The starting design is a nanobody modelled against a GNAT-family acetyltransferase from Micromonosporaceae, where its three CDR loops cover a patch of helices, strands and loops.

Target sequence: MHVDVEKVLTGTRREEAWHLYTTAFEELRYAAVQRHLMHRGEFDEVLADDRVEKYVSLTSDGRLAGLSTFTNDLDAMPLISPDYFAHRWPDRYAERRIWYLGFVAIAADQRRSGVFEALIEKMWRVVRANAGIAALDLCARNESRQLDAAITRTLTALTPDVVATRLDTQAFWSWELPTAS

Starting nanobody: EVQLVESGGGVVQPGGSLRLSCAASGFDFDYILMYWYRQAAGIERELIASITNTGRPYYVDSVKGRFTISRDNSENTMYLQMNSLRAEDTGLYYCAKPNTDGGGPHRPLSRGSAVWGQGTLVTVSS

A model of the two together, with the target as the first chain:
Amino acid sequence: MHVDVEKVLTGTRREEAWHLYTTAFEELRYAAVQRHLMHRGEFDEVLADDRVEKYVSLTSDGRLAGLSTFTNDLDAMPLISPDYFAHRWPDRYAERRIWYLGFVAIAADQRRSGVFEALIEKMWRVVRANAGIAALDLCARNESRQLDAAITRTLTALTPDVVATRLDTQAFWSWELPTAS
Amino acid sequence: EVQLVESGGGVVQPGGSLRLSCAASGFDFDYILMYWYRQAAGIERELIASITNTGRPYYVDSVKGRFTISRDNSENTMYLQMNSLRAEDTGLYYCAKPNTDGGGPHRPLSRGSAVWGQGTLVTVSS
Repeated sequence: MHVDVEKVLTGTRREEAWHLYTTAFEELRYAAVQRHLMHRGEFDEVLADDRVEKYVSLTSDGRLAGLSTFTNDLDAMPLISPDYFAHRWPDRYAERRIWYLGFVAIAADQRRSGVFEALIEKMWRVVRANAGIAALDLCARNESRQLDAAITRTLTALTPDVVATRLDTQAFWSWELPTAS
Repeated sequence: EVQLVESGGGVVQPGGSLRLSCAASGFDFDYILMYWYRQAAGIERELIASITNTGRPYYVDSVKGRFTISRDNSENTMYLQMNSLRAEDTGLYYCAKPNTDGGGPHRPLSRGSAVWGQGTLVTVSS
């Protein structure tokens, strides 16, 4: 399983990436309160942002099997607080040794082919080589499906002394008037 | 045996230029973030620039626009092009890599967590 690292995606690959992304996250559109689907313009900005590396896996016939985004420039992640990381790990933050995973999208026909593990391994290799930290956010649906446990198993197989920590949560509430009976 | 060997230091006048080199051996250079630090007399070493394994630079404000960091992974070498040099740029310049021995994500970061070369002296004086 081969994974390429690209600074920017353009042309036909960008269009293929958009299709993969929207298809992979379609279910979350109505299953999560937090918006996970970027608008096309936002997505294009991420693919053009050379602070955010694109990890690309292709099928044997050259189709996009998987795509993830990964950055050690936390200012590239508009919805997280770099100050949180700077406070908690000041030296790793100053040395740019904290990475954030934006998303992982796997083609439907590739979900049991090892593409997910290959993307995780490639991203982890740079983190481990630099004694760094990797972080991401998961919605409640993905935690209920044990995605955090799957990532931890993959990383533990590569680095037995890895420490997994749940950093934060966010709750969404509603208040509703009853309907007339 | 990890080795980092700096070269290219010297004496220049204000406004001048120097190009520093860091030759690396004993580790897989292709995956490692690399750093330039400098140390003025009586002061702790300070990080001035870093570069990712894929070549993306970072600079502190005091050198931004004047210094350019680069790397050639095929030659296991990192560079620092220093232009518009000022008297306050005088000091020992060290290349560095993260020290990964016995470390992990939970290990507290300290100055002892990096591996440095011997340093190359840059003197900016009229």

Every structure and outcome here is a computer prediction, and none was measured. Residues are numbered sequentially along each chain, not by an antibody scheme.

In CDR1, Y31, I32 and L33 lie against the target's R125, A129, W99 and N130, while Y35 and framework Y37 hydrogen-bond to target E95. In CDR2, T54 bonds to target K7 and E53, R56 pairs with target D50 and D73, and Y58 rests on target R96. CDR3 meets target R97 and N130 through P98, T100 and L109. Each mutant is built on, and compared with, the best design so far, called the incumbent.

What does R56→I do in CDR2? Predicted binding is greatly reduced. The arginine forms salt bridges with target D50 and D73, despite lying near the positive target R51. Isoleucine cannot pair with either acid, which may be why this mutant finds no reliable placement.

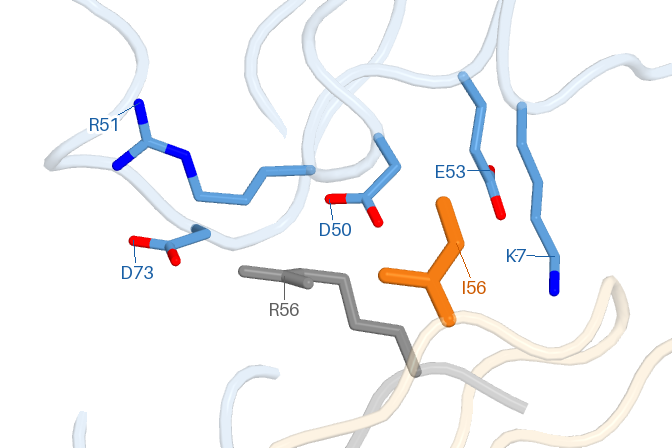
R56→I near target K7, D50, R51, E53 and D73, with the old side chain gray, the new one orange and target residues blue. These views use one predicted model apiece and draw its polar contacts as dashes; the description keeps to bonds found in a majority of the models.

How does N53→I fare in the same loop? It underperforms badly in silico. The asparagine only grazes target V126, yet with isoleucine the nanobody has no dependable position. So faint a contact does not explain the loss.

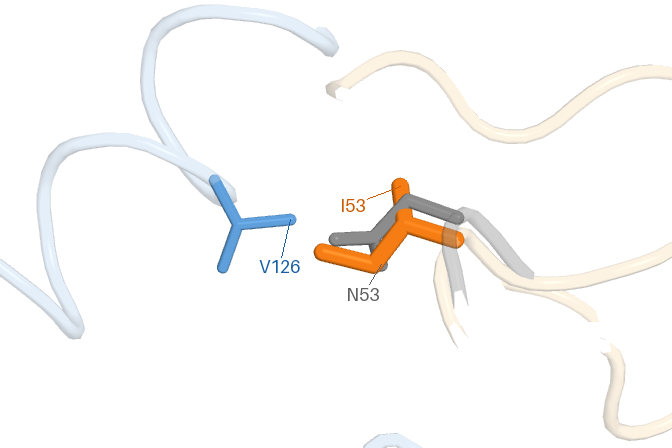
N53→I laid onto the earlier pose, beside target V126.

What follows from Y35→A together with T100→Y? The calculation strongly disfavors the pair, and the docking becomes uncertain. Alanine removes the ring and hydroxyl that engage target E95, while tyrosine adds bulk where threonine meets target N130. Either could be responsible.

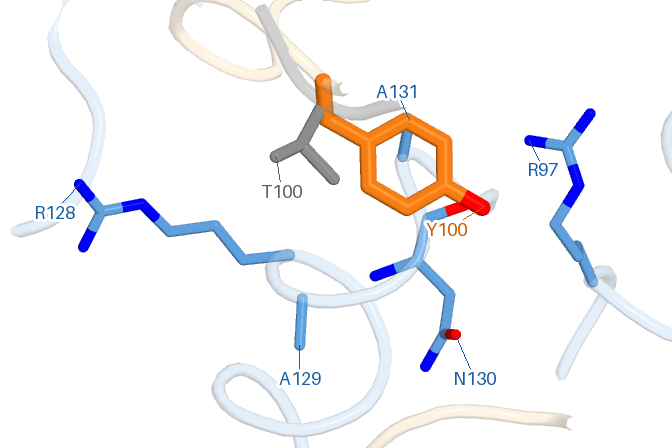
T100→Y among target R97, A129, N130 and A131.

And T100→G with G104→E, both in CDR3? Predicted binding falls sharply, with no clear binding mode. Glycine gives up the side chain touching target N130, and glutamate adds charge at a position with no lasting contact. Both might also reshape the loop.

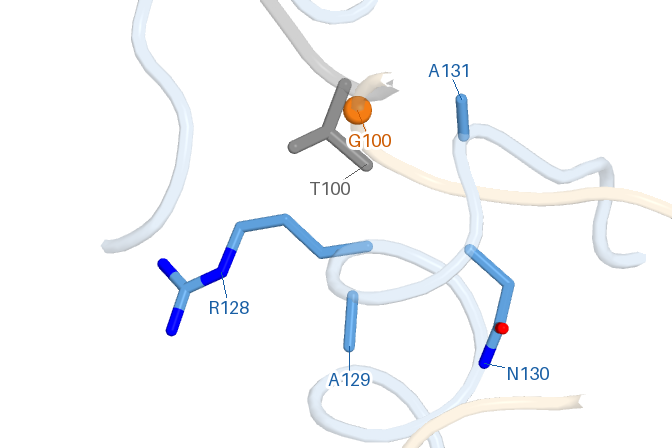
T100→G overlaid on the earlier pose, near target R128, A129, N130 and A131.

What is the effect of T100→P? Predicted binding is improved, and this mutant becomes the incumbent. The side chain's contact moves from target N130 to A129. Proline's nonpolar ring suits an alanine neighbor, and its restricted backbone may steady CDR3.

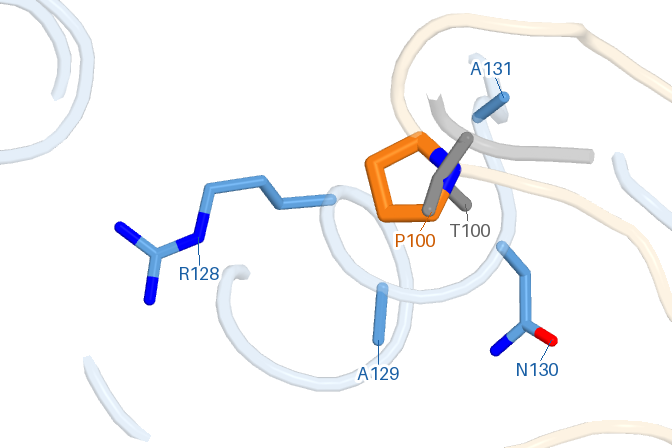
T100→P beside target R128, A129, N130 and A131.

How does L33→W combined with R107→H compare? It is heavily disfavored by the calculation, which cannot place it convincingly. L33 nestles among target R96, W99 and N130 and bonds to N130 through the backbone, whereas R107 merely brushes target D91. Crowding by tryptophan is plausible, though the mutations are not separated.

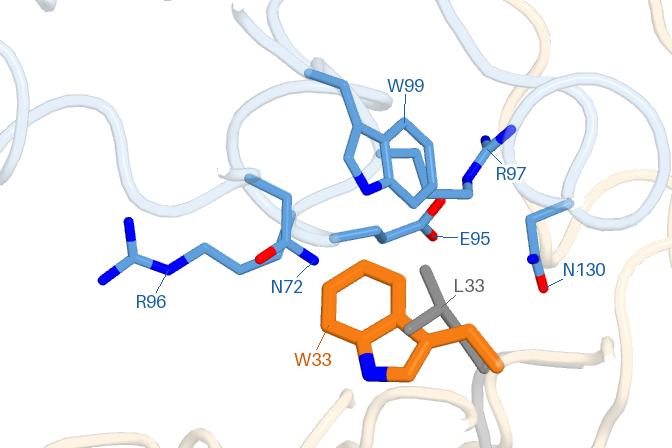
L33→W amid target R96, R97, W99 and N130.

What happens with Y31→N in CDR1? Predicted binding is essentially unchanged, so the incumbent keeps Y31. The hydrogen bond and packing with target R125 disappear, but the backbone bond to target N130 survives. Elsewhere, binder Y58 leaves target D73 and binder R56 nears target R96. The ring at position 31 appears dispensable.

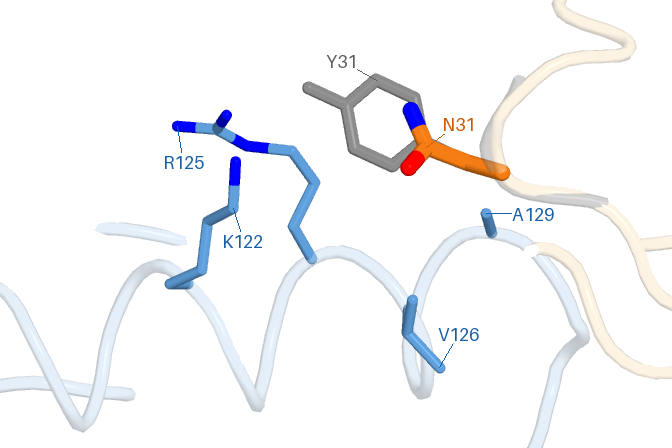
Y31→N near target K122, R125, V126 and A129.

Where do Y58→E and P98→T leave the design? It underperforms by a wide margin in silico. E58 gains a salt bridge to target R96 but loses the tyrosine's contact with target D73. T98 still touches target R97 and N130 and adds a hydrogen bond to the backbone of target A129. These contacts do little to explain the drop, and show that extra polar bonds need not improve a prediction.

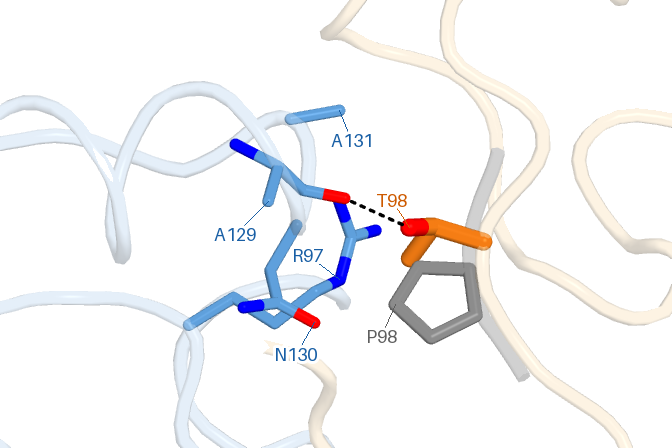
P98→T with target R97, A129, N130 and A131.

What about Y35→E plus G55→D? Predicted binding is much reduced, and no trustworthy arrangement emerges. Glutamate replaces a tyrosine bonded to the backbone of target E95, so two acids may repel. Aspartate replaces a glycine that skims target K7 and could strain CDR2.

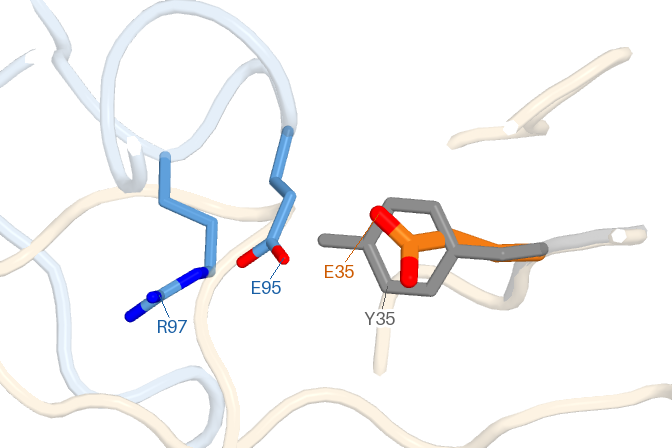
Y35→E superimposed on the earlier pose, next to target E95 and R97.

How does the calculation treat I32→Y with Y58→T? It disfavors the mutant. Y32 still lies on target A129, and T58 hydrogen-bonds to target R96 but no longer reaches target D73, which pairs with binder R56. Binder P98 also slips off target R97. The lost packing may outweigh the polar gains.

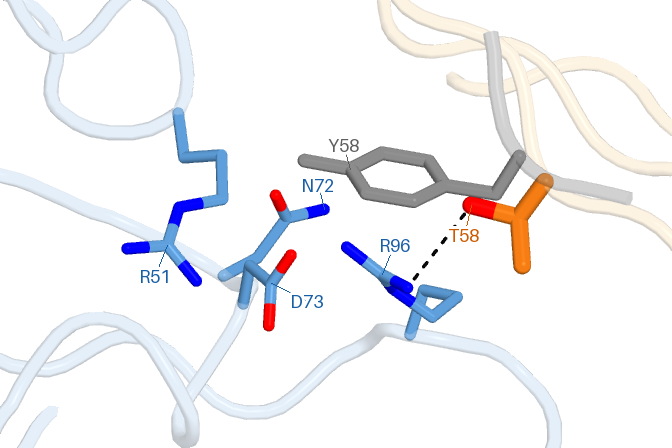
Y58→T near target R51, N72, D73 and R96.

What comes of Y31→W alongside P100→L? The mutant underperforms severely in silico and has no well-defined position. Larger side chains replace the tyrosine on target R125 and the proline on target A129. Added bulk or a looser CDR3 could account for it.

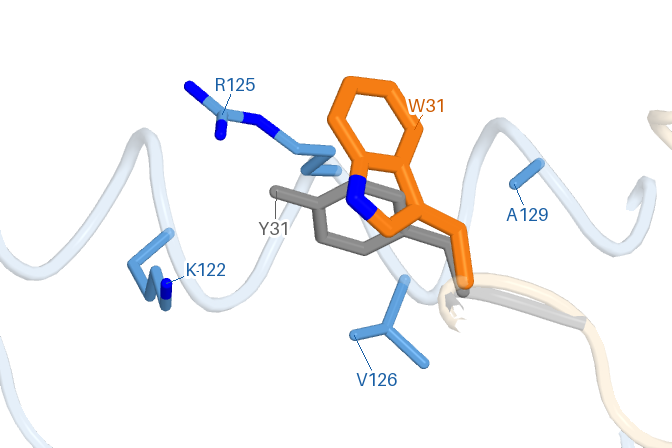
Y31→W placed on the earlier pose, by target K122, R125, V126 and A129.

And if P100→M is paired with R107→Y? Predicted binding is reduced. Methionine touches target A131 in place of A129, while position 107 trades a glancing contact with target D91 for one with target R97. Binder Y58 also loses target D73. Giving up proline's stiffness may contribute.

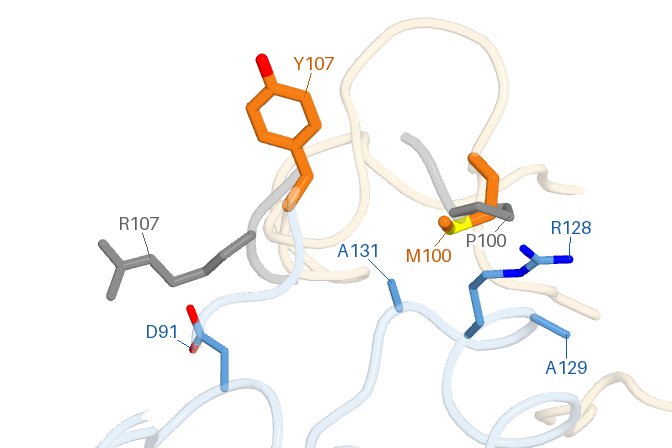
P100→M and R107→Y with target D91, R128, A129 and A131.

What do N53→M and R56→I do together? They outperform the incumbent in silico and are carried forward with P100. Methionine settles against target V126, which asparagine hardly reaches. Isoleucine forfeits the salt bridge to target D50 but removes a like charge beside target R51, and it spreads across target K7, D50, R51 and E53. Binder L33 gains target R97, and binder T54 gains target V5. Since R56→I alone fares poorly in the starting design, its effect seems to depend on the surrounding sequence.

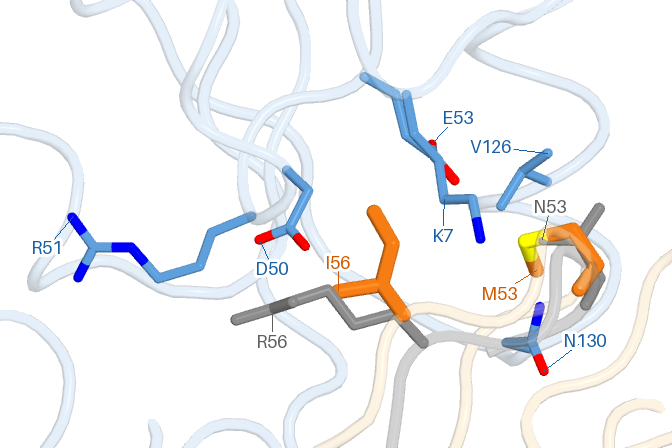
R56→I and N53→M among target K7, D50, R51, E53 and V126.

How do T52→H and T54→K perform? The calculation disfavors them strongly. H52 makes firmer contact with target E53, but K54 abandons the threonine's hydrogen bond to that glutamate and lies against target K7, another positive residue. Binder I56 loses target K7 and R51, suggesting that the larger side chains displace CDR2.

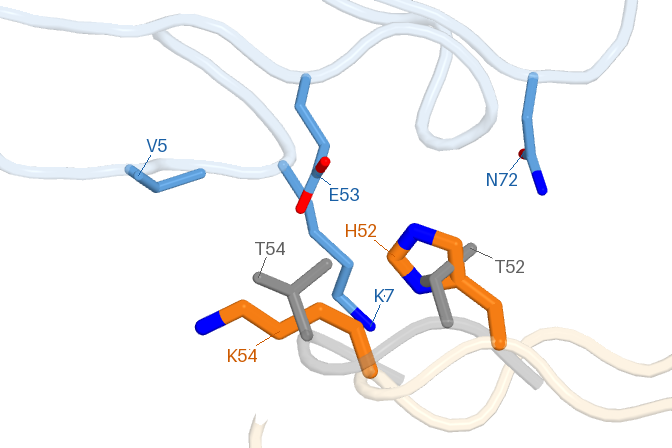
T54→K and T52→H near target V5, K7, E53 and N72.

What results from M53→N with I56→T? Predicted binding drops steeply. N53 still rests on target V126, but threonine only skims the target K7, D50, R51 and E53 surface that isoleucine covers. Binder L33 and T54 lose target R97 and V5, respectively. The contacts point toward position 56 without isolating it.

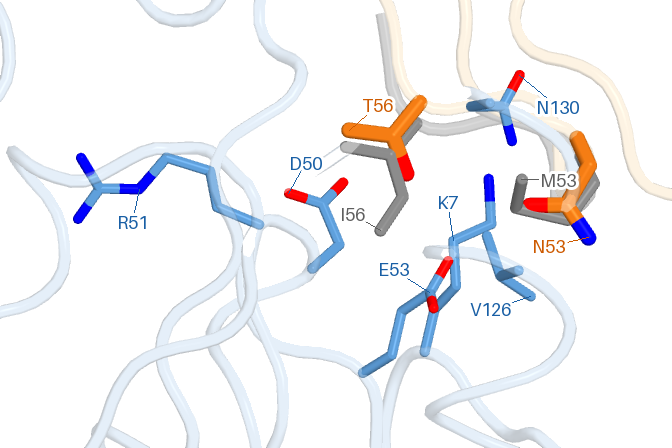
I56→T and M53→N beside target K7, D50, R51, E53 and V126.

What results from M53→N with A114→L? The mutant is favored by the calculation and becomes the incumbent. N53 keeps the contact with target V126. In CDR3, leucine reaches target E95 where alanine has no stable partner, and neighboring S113 gains hydrogen bonds to target E95 and R97. This broader CDR3 contact plausibly outweighs binder T54 leaving target V5 and binder I56 leaving target D50.

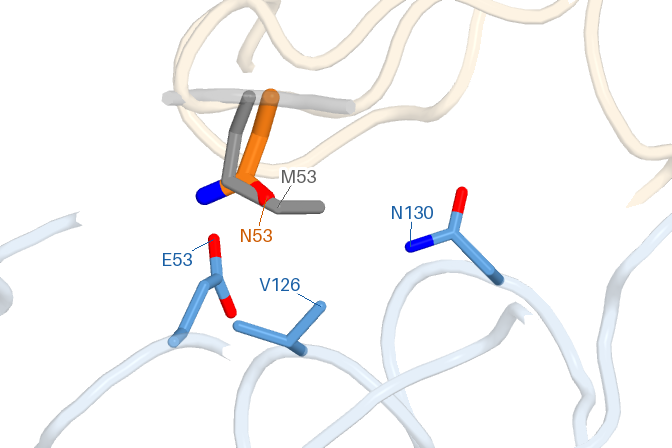
M53→N near target E53, V126 and N130.

How does S113→Q affect the design? Predicted binding stays about level, and the incumbent retains serine. Glutamine loses the bonds to target E95 and R97. Meanwhile binder P100 meets target A129, and binder R111 touches target A131 and forms a salt bridge with target D161, perhaps compensating.

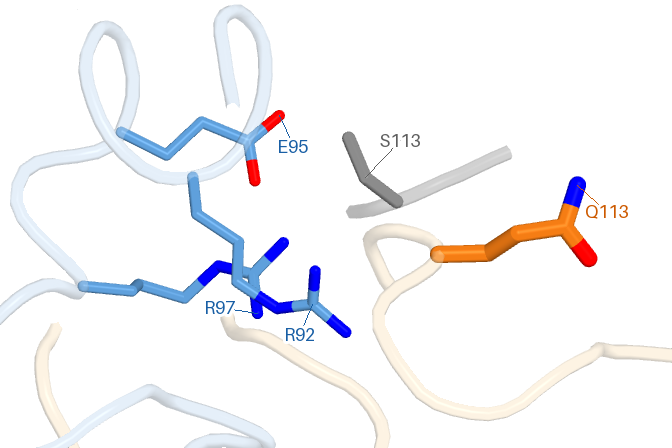
S113→Q beside target R92, E95 and R97.

The best design overall carries R56→I, T100→P and A114→L. It far outperforms the start in silico, and its interface is predicted with confidence.

Its sequence is: EVQLVESGGGVVQPGGSLRLSCAASGFDFDYILMYWYRQAAGIERELIASITNTGIPYYVDSVKGRFTISRDNSENTMYLQMNSLRAEDTGLYYCAKPNPDGGGPHRPLSRGSLVWGQGTLVTVSS

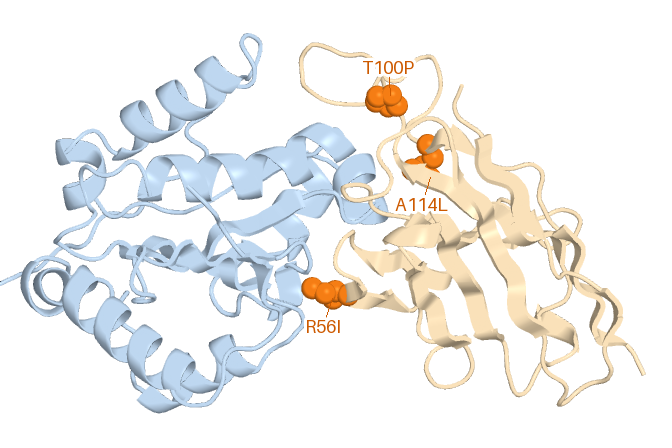
The whole final complex, with the target pale blue, the binder pale orange and side chains that differ from the start as orange spheres.

Against this target, the predictions favor a binder that combines well-placed hydrogen bonds with moderately sized nonpolar side chains, often laid along the carbon stems of charged target residues. In CDR1, that means leucine at 33 against target R97, W99 and N130, tyrosine at 35 on target E95, and backbone bonds from 31 and 33 to target N130. In CDR2, they favor threonine at 54 bonded to target E53, isoleucine at 56 across target K7, R51 and E53, and tyrosine at 58 on target R96, although the isoleucine is favored only in company with other mutations. In CDR3, they favor prolines at 98 and 100 and a leucine at 114 reaching target E95. Asparagine at 31 and glutamine at 113 are tolerated.

The predictions argue against isoleucine at binder position 53. With less certainty, because these mutations come in pairs, they also argue against extra bulk at 33, 52 and 54, replacing the tyrosines at 35 and 58, shrinking 56 to threonine, and giving up either of those prolines.